A tryptophan sits just ahead of a closely spaced pair of cysteines in the target, a thioredoxin family protein from a Thermoplasmata archaeon. Around its broad ring lies a site made largely of loops, offering hydrophobic side chains, exposed backbone and several aspartates. The binder is a nanobody.

Target sequence: MEKWGAEAFQGNRLDRPGDWGICFLADWCPFCRAYVRVFKKLDGAAPFPLAIADVTDLDSPLWDSFHIDVVPTLVAFRDGKAIWRKDGERMVGLTARDLDELRKALAR

Starting nanobody: QVQLQESGGGLVQPGGSLRLSCTASESLSSFSVAGWYRQISGKERELVARIRISDARADYSDSVKGRFTITRDNTKNTVYLQMNSLKRGDTAVYYCNAQRAYGNIVEHIWGQGTQVTVSS

Co-folded model of the target and the binder:
């Protein structure tokens, strides 16, 4: 599973064609470290590729470009455009159910 | 509750200079990043400049590179924005911002804003 920085994006668009499931994660966040294991289980099982967008550095432009205040944050991209998004809940994060919603968003 | 107090805004002619100050109510070392954002009337708030508190590494939007300089003074808990060669397009409310990580949240602390008006 690839791990990308801001160079993979232009503003709020992914600089890649096709369908992608992307999880924004920061290394300092224990909820992100727990969730990466859950997210990786979907890799190879989904009909679309997955990647991690690394926002460990608080001065990463991705925080502003995507208006992210909470990690992990999960986004579905289609041909560069975010078509679905789920922000982690404060002091909770994301769950496996959120991956089911990601799958549904990209099945449409 | 952490507070940021801006000062130094005002009216200036094109080509002029202003220096904005932002004083935090607690140590700057409690933050990872501080910066200045601006809101031009009718537009969304946009980044102007930011500084990493640990080593003073600065980053600027393309529209202000070479004209604005961000610095910090940890002994005064203050972040500065030196604005030179001001243009009418720099007219905006300028907001100080400080950021730190807490749990899974990026906490943003905002100042009240200070008006900068560039007009002849």
């Amino acid at each position: 599973m690839e791990k990308w920085g801001a160079e993979a994006f232009q503003g709020n668009r992914l600089d890649r064609p096709g369908d992608w499931g992307i999880c924004f994660l920061a290394d300092w966040c224990p909820f992100c470290r727990a969730y990466v294991r859950v997210f990786k289980k979907l890799d190879g099982a989904a009909p679309f590729p997955l990647a991690i967008a690394d926002v460990t550095d608080l001065d990463s432009p991705l925080w502003d470009s995507f208006h992210i205040d909470v990690v992990p944050t999960l986004v579905a991209f289609r041909d560069g455009k975010a078509i679905w998004r789920k922000d982690g809940e404060r002091m909770v994060g994301l769950t496996a159910r959120d991956l089911d919603e990601l799958r549904k968003a990209l099945a449409r | 509750q952490v507070q940021l107090q801006e000062s130094g805004g005002g009216l200036v002619q094109p080509g002029g200079s202003l220096r904005l100050s932002c004083t935090a109510s607690e140590s700057l070392s409690s933050f990872s990043v501080a910066g200045w954002y601006r809101q031009i009337s009718g537009k969304e708030r946009e980044l102007v400049a930011r500084i990493r508190i640990s080593d003073a590494r600065a980053d600027y939007s393309d529209s202000v590179k070479g004209r604005f300089t961000i610095t910090r003074d940890n002994t005064k808990n203050t972040v500065y924005l030196q604005m030179n060669s001001l243009k009418r397009g720099d007219t905006a409310v300028y907001y100080c911002n400080a950021q730190r990580a807490y749990g899974n949240i990026v906490e943003h602390i905002w100042g009240q804003g200070t008006q900068v008006t560039v007009s002849s």

Every structure here is a computational prediction, and every outcome comes from assessing its interface, with nothing measured. Numbering runs sequentially along each chain and follows no antibody scheme.

In the starting model, the binder's CDR1 rests against target L58 and D59. Its CDR2 arginines, R50, R52 and R57, pair with target D64, D57 and D59 respectively, while its framework Y37 hydrogen-bonds to D64. CDR3 covers the tryptophan, target W28, and reaches the loops carrying D69 to V71 and E89 to M91. Each variant is compared with the baseline, the best design so far, which at first is this starting nanobody.

## Arginine at 102

Y102R, in CDR3, leaves the modelled interface essentially unchanged. The tyrosine only grazes target M91, and the arginine finds no lasting partner. Nearby, binder I105 trades its contact with target M91 for one with V70. The aromatic ring seems to contribute little in this setting, and the baseline stays.

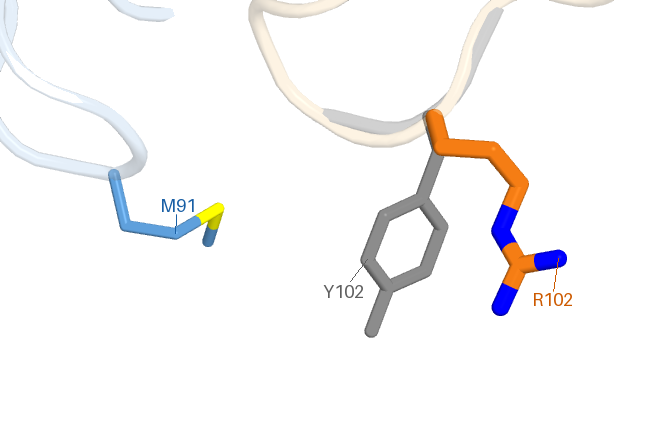
Y102R beside target M91, with the old side chain in gray, the new one in orange and target residues in blue. The close-ups each come from a single predicted structure, whose polar contacts are dashed; the text counts only contacts that most of the models share.

## Polar residues at 103 and 105

With G103D+I105N, the modelled interface deteriorates sharply. In the baseline, binder G103 lies lightly against target W28, C29, P30, F31 and M91, while I105 packs against R90 and M91. The variant cannot be placed reliably, so its contacts are unknown. A carboxylate may be hard to accommodate where glycine sat, and asparagine gives up isoleucine's hydrophobic surface, but either change could be responsible.

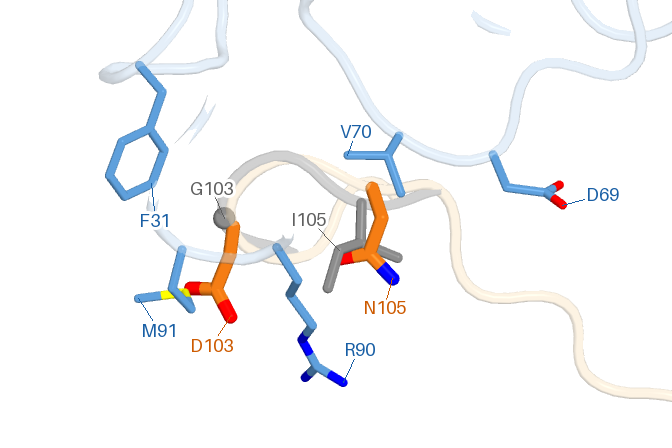
G103D+I105N with target F31, D69, V70, R90 and M91.

## Threonine at 103, asparagine at 108

G103T+H108N makes the modelled interface deteriorate. Both original CDR3 residues make only glancing contact, G103 around the target's C29 and H108 at target D69, yet the variant has no dependable pose. Threonine's branched side chain might crowd the space around 103 or restrict the loop's backbone, although its effect cannot be separated from that of H108N.

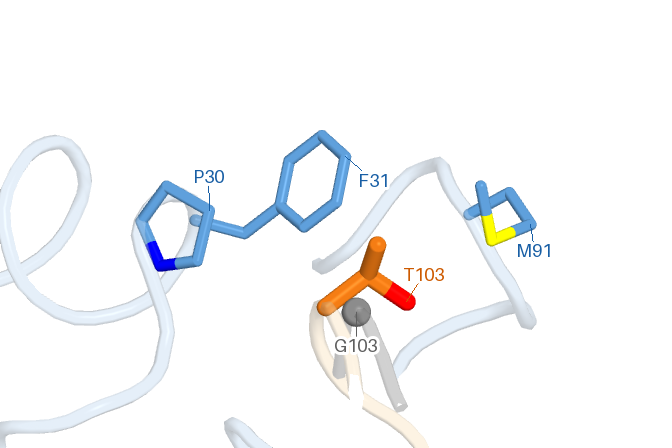
G103T near target P30, F31 and M91.

## Asparagine at 33, tryptophan at 101

The pair V33N+A101W causes a large deterioration in the modelled interface. Binder V33, in CDR1, normally leans on target L58 and D59, and A101, in CDR3, sits against W28. No trustworthy arrangement emerges after the changes. An indole may be too large for the place of a methyl group, and an amide may be a poor partner for leucine; both explanations remain open.

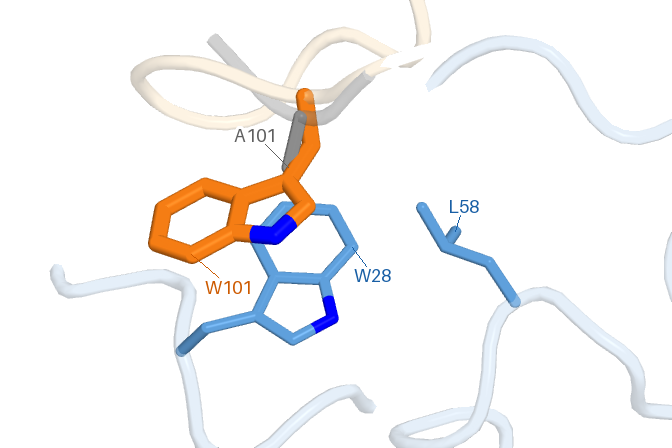
A101W alongside target W28 and L58.

## Tyrosine at 104

When N104Y is made alone, the modelled interface deteriorates severely. Binder N104 nestles against target F31, V71 and R90, pairs its main chain with that of V71, and also hydrogen-bonds to the backbone of V71, E89 and M91. With tyrosine, the prediction no longer settles on a pose. A compact amide can both donate and accept hydrogen bonds at close range, and a long phenolic side chain probably cannot reproduce that geometry.

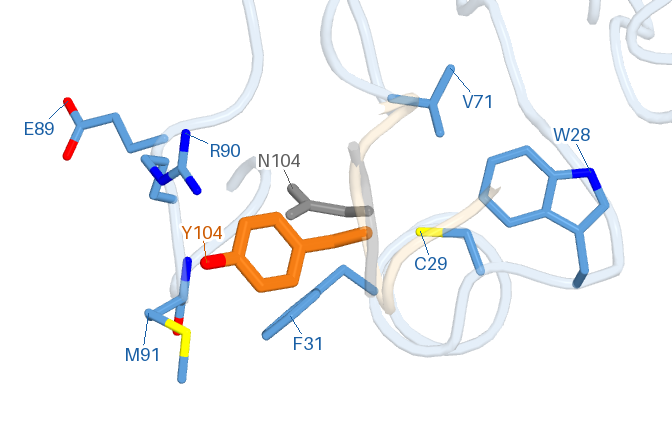
N104Y among target W28, C29, F31, V71, E89, R90 and M91.

## Glycine at 50

R50G, in CDR2, brings a steep deterioration of the modelled interface. The arginine lies along target D59, hydrogen-bonds to its backbone and forms a salt bridge with D64. Glycine has no side chain for any of this, and the binder's position becomes uncertain. Arginine's reach and positive charge appear well matched to this acidic stretch, though added backbone flexibility could also play a part.

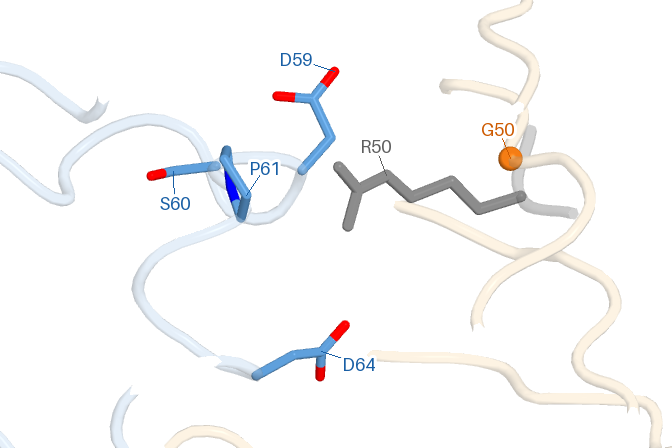
R50G facing target D59, S60, P61 and D64.

## Serine at 103

After G103S, the modelled interface holds steady. The glycine's light touches give way to definite packing between the serine and target M91, with no overall gain, so glycine is retained. Position 103 evidently tolerates a small side chain. The earlier losses with aspartate and threonine may therefore reflect their size or chemistry, or the changes that accompany them.

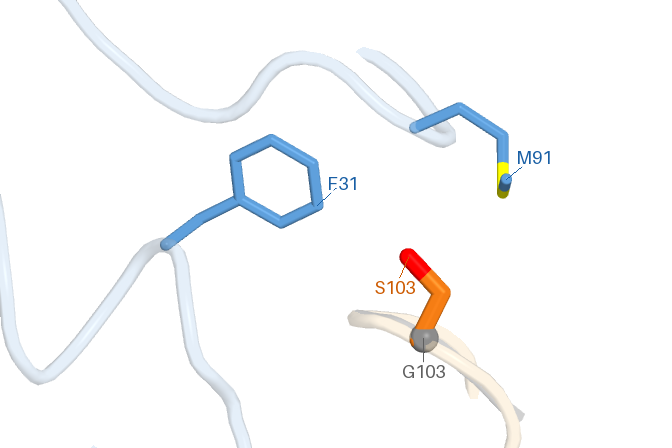
G103S next to target F31 and M91.

## Lysine at 57

R57K makes no appreciable difference to the modelled interface. Lysine preserves this CDR2 position's salt bridge with target D59, while binder I105 again shifts from target M91 to V70. A positive charge on a long side chain seems sufficient here, without arginine's particular shape. The change is not carried forward.

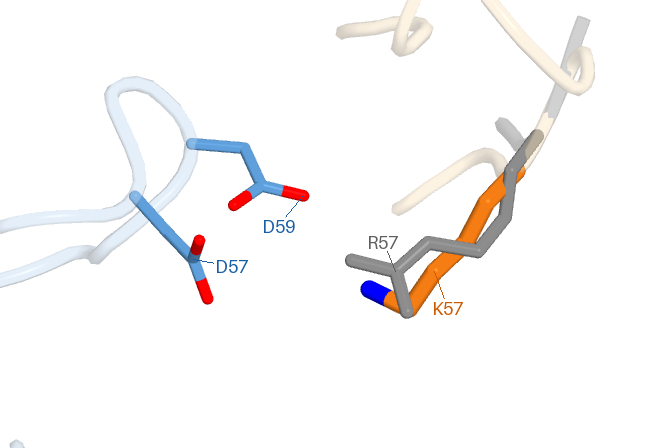
R57K with target D57 and D59.

## Valine at 103, glutamate at 106

Under G103V+V106E, the modelled interface deteriorates greatly. Binder V106 ordinarily sits against target W28, L58 and W63, its backbone hydrogen-bonded to that of D69. The variant yields no credible pose. Glutamate would bring a negative charge to a hydrophobic patch beside an aspartate, and valine would add branched bulk at 103. Both are plausible costs, and this pair cannot distinguish them.

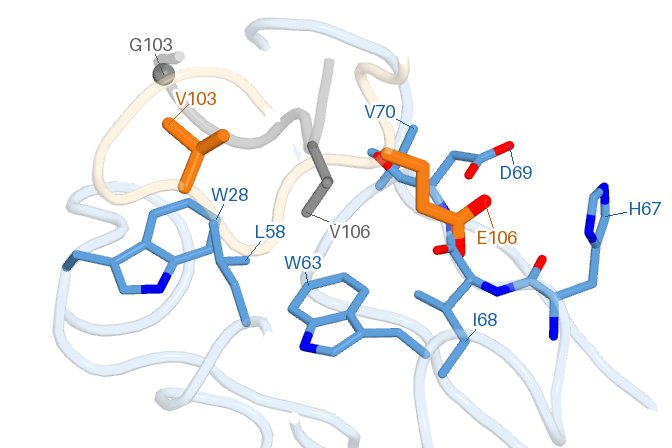
G103V+V106E laid onto the baseline's pose, with target W28, L58, W63, H67, I68, D69 and V70.

## Histidine at 106

V106H improves the modelled interface. Histidine keeps the packing against target L58 and W63 and the main-chain hydrogen bond to D69. It gives up valine's contact with W28 and packs against D69 instead. A flat, partly polar ring may suit this boundary between hydrophobic and acidic surface better than valine does. The V106H design becomes the baseline.

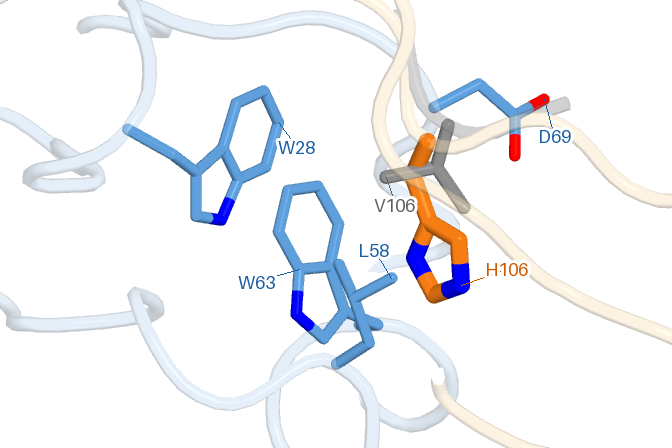
V106H amid target W28, L58, W63 and D69.

## Arginine at 99, serine at 101

Adding Q99R+A101S makes the modelled interface deteriorate. Binder Q99 only brushes target L58, whereas R99 forms a salt bridge with D64, and serine at 101 keeps alanine's contact with W28. A close approach between the binder's own D59 and target D59, both negative, also disappears. These look like favorable exchanges, so the contacts do not explain the result. The pair is set aside.

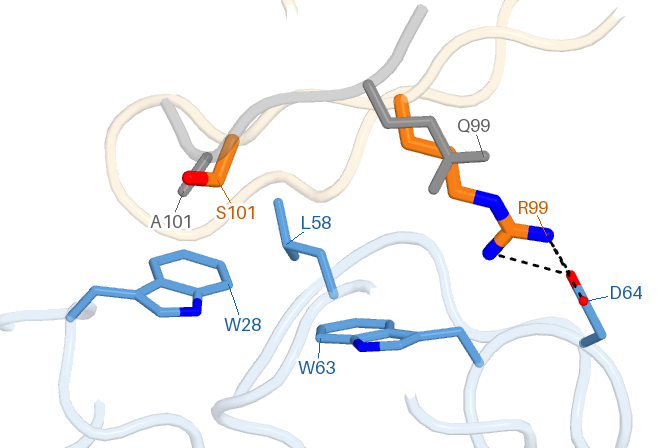
Q99R+A101S with target W28, L58, W63 and D64.

## Proline at 32, serine at 101

With S32P+A101S, the modelled interface improves. Proline in CDR1 packs against target L58 as serine did, and binder S101 now reaches L58 as well as W28. Framework Y37 regains the hydrogen bond to target D64 seen in the starting model and also packs against that residue.

Proline may steady CDR1 while serine fills a little more space beneath CDR3, but neither change is tested alone, so the credit belongs to the pair. Both join V106H in the baseline.

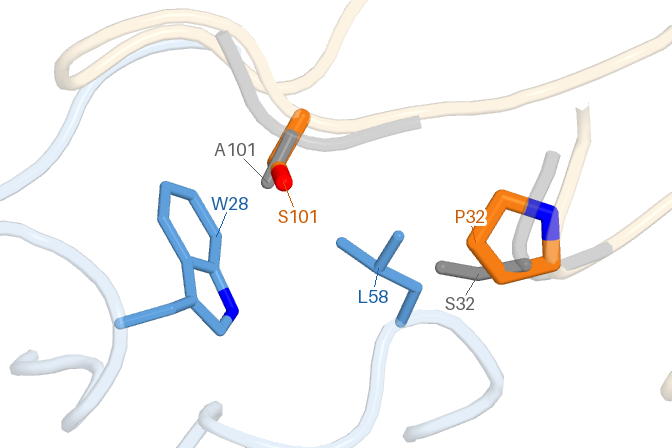
S32P+A101S beside target W28 and L58.

## Lysine at 57, valine at 106

R57K+H106V leads to a deterioration in the modelled interface. Binder K57 maintains the salt bridge to target D59. The restored valine retains the contacts with L58, W63 and D69, including the backbone hydrogen bond, and adds W28, so no missing contact accounts for the outcome. Since R57K alone is neutral in the starting design, suspicion falls on the loss of histidine. Neither change is kept.

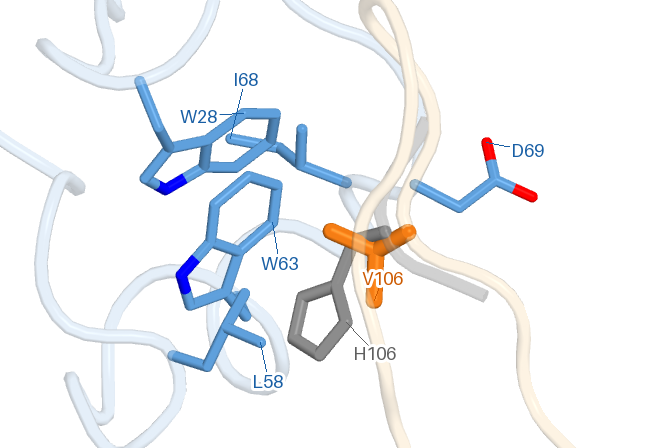
H106V with target W28, L58, W63, I68 and D69.

## Arginine at 99 alone

Q99R, on a baseline that already contains S101, makes the modelled interface deteriorate. In place of glutamine's faint contact with target L58, arginine hydrogen-bonds to that residue's backbone and forms a salt bridge with D64. Meanwhile binder Y102, which packs against target M91 in this baseline, loses that contact.

Both variants containing R99 thus fare worse despite the new salt bridge. Target D64 is already engaged by binder R50 and Y37, and another arginine may crowd the area or cost more to strip of water than it returns.

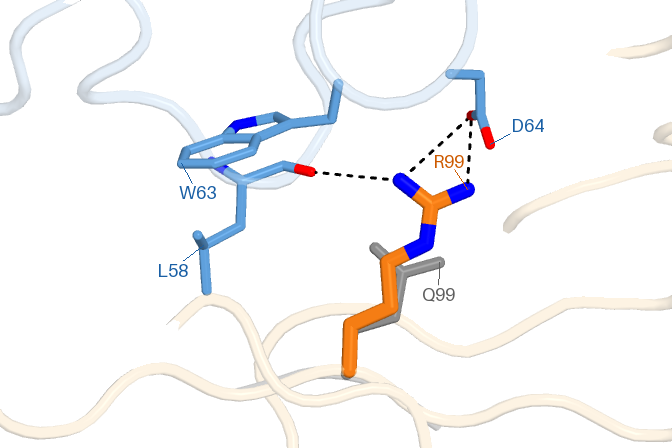
Q99R near target L58, W63 and D64.

## Valine at 106 alone

On the single reversion H106V, the modelled interface deteriorates. Valine recovers target W28 and keeps L58, W63 and the backbone hydrogen bond, but no longer packs against D69. Binder S101 also loses target L58, and a new hydrogen bond from binder H108 to D69 apparently does not compensate. Histidine is therefore favored over valine both with and without S32P+A101S, and it stays.

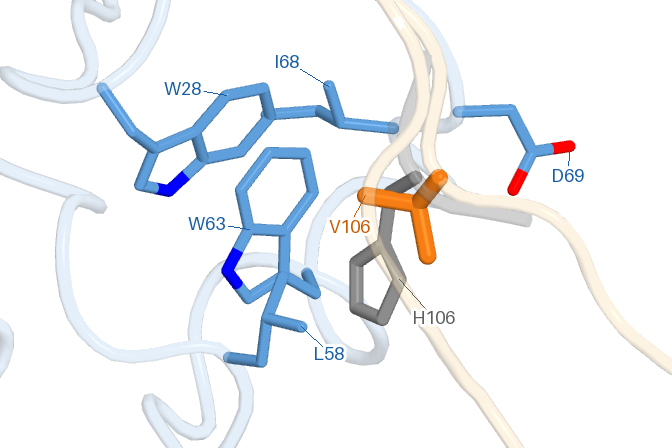
H106V shown against target W28, L58, W63, I68 and D69.

## Isoleucine at 50

R50I produces a major deterioration of the modelled interface. Isoleucine still touches target D59, but supplies neither the hydrogen bond to its backbone nor the salt bridge to D64. Elsewhere, binder R52 loses the salt bridge it makes with target D59 in this baseline, and Y102 comes away from M91. The two D59 residues separate as well, evidently to little benefit. Taken with R50G, this suggests that the position depends on arginine's charged, hydrogen-bonding tip.

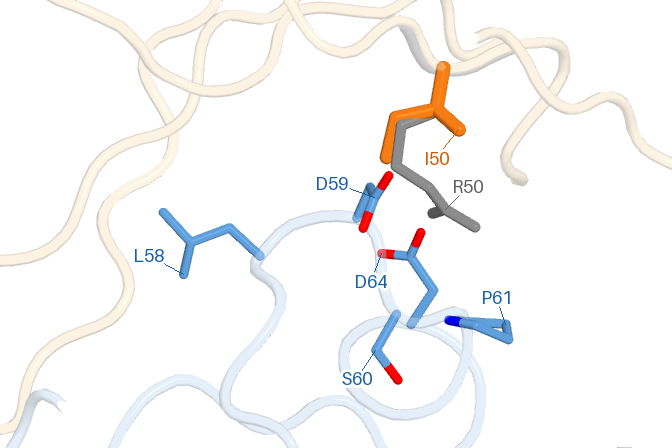
R50I facing target L58, D59, S60, P61 and D64.

## Glutamate at 100

Following R100E in CDR3, the modelled interface deteriorates sharply. Either side chain only skims target L58, and the one other difference is that binder D59 is no longer close to target D59. Direct contacts do not explain so large a loss. Reversing a charge near an acidic surface could be unfavorable at longer range, or arginine might help maintain the shape of CDR3.

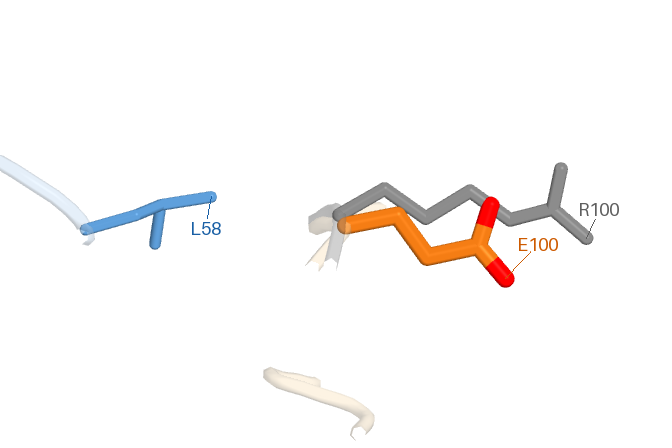
R100E beside target L58.

## Tyrosine at 104 on the current baseline

N104Y, now made alongside P32, S101 and H106, again causes the modelled interface to deteriorate severely. The asparagine still packs against target F31, V71 and R90 and bonds to the backbone of V71, E89 and M91, and replacing it again leaves no reliable pose. The gains elsewhere do not seem to lessen the dependence on this residue.

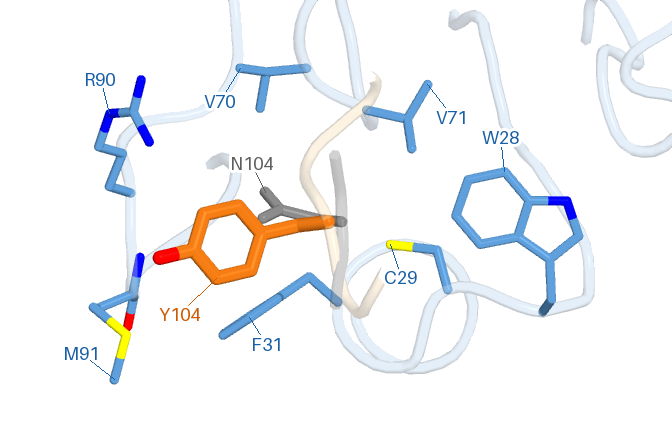
N104Y surrounded by target W28, C29, F31, V70, V71, R90 and M91.

## The resulting design and what the target favors

The best design of the run carries S32P+A101S+V106H. Its modelled interface is greatly improved over the start, although the predicted interface is only moderately confident.

Final nanobody: QVQLQESGGGLVQPGGSLRLSCTASESLSSFPVAGWYRQISGKERELVARIRISDARADYSDSVKGRFTITRDNTKNTVYLQMNSLKRGDTAVYYCNAQRSYGNIHEHIWGQGTQVTVSS

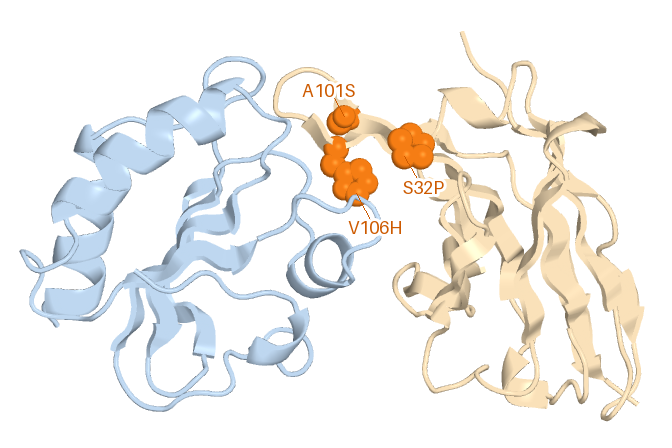
The whole final complex, with the target in pale blue, the binder in pale orange and the side chains of S32P+A101S+V106H as orange spheres.

The predictions favor a binder that meets the target's exposed backbone with CDR3 and its aspartates with CDR2. The clearest anchors are binder N104, a compact amide bonded to the main chain at target V71, E89 and M91, and binder R50, which spans the backbone of target D59 and the carboxylate of D64. Binder R52 and R57 add positive charge around target D59, with lysine an apparently adequate substitute at 57.

Over the hydrophobic patch of target W28, L58 and W63, the models prefer histidine to valine at binder position 106, where the patch meets D69. They also favor proline at 32 together with serine at 101, and accept glycine or serine at 103.

They disfavor tyrosine at binder position 104, glycine or isoleucine at 50, and glutamate at 100. Larger residues at 101 or 103, asparagine at 33, 105 or 108, and glutamate at 106 deserve caution, though each appears only in a paired change. Arginine at 99 is also disfavored: even on this acidic site, the predictions reward keeping the salt bridge from R50 more than adding another to the same aspartate.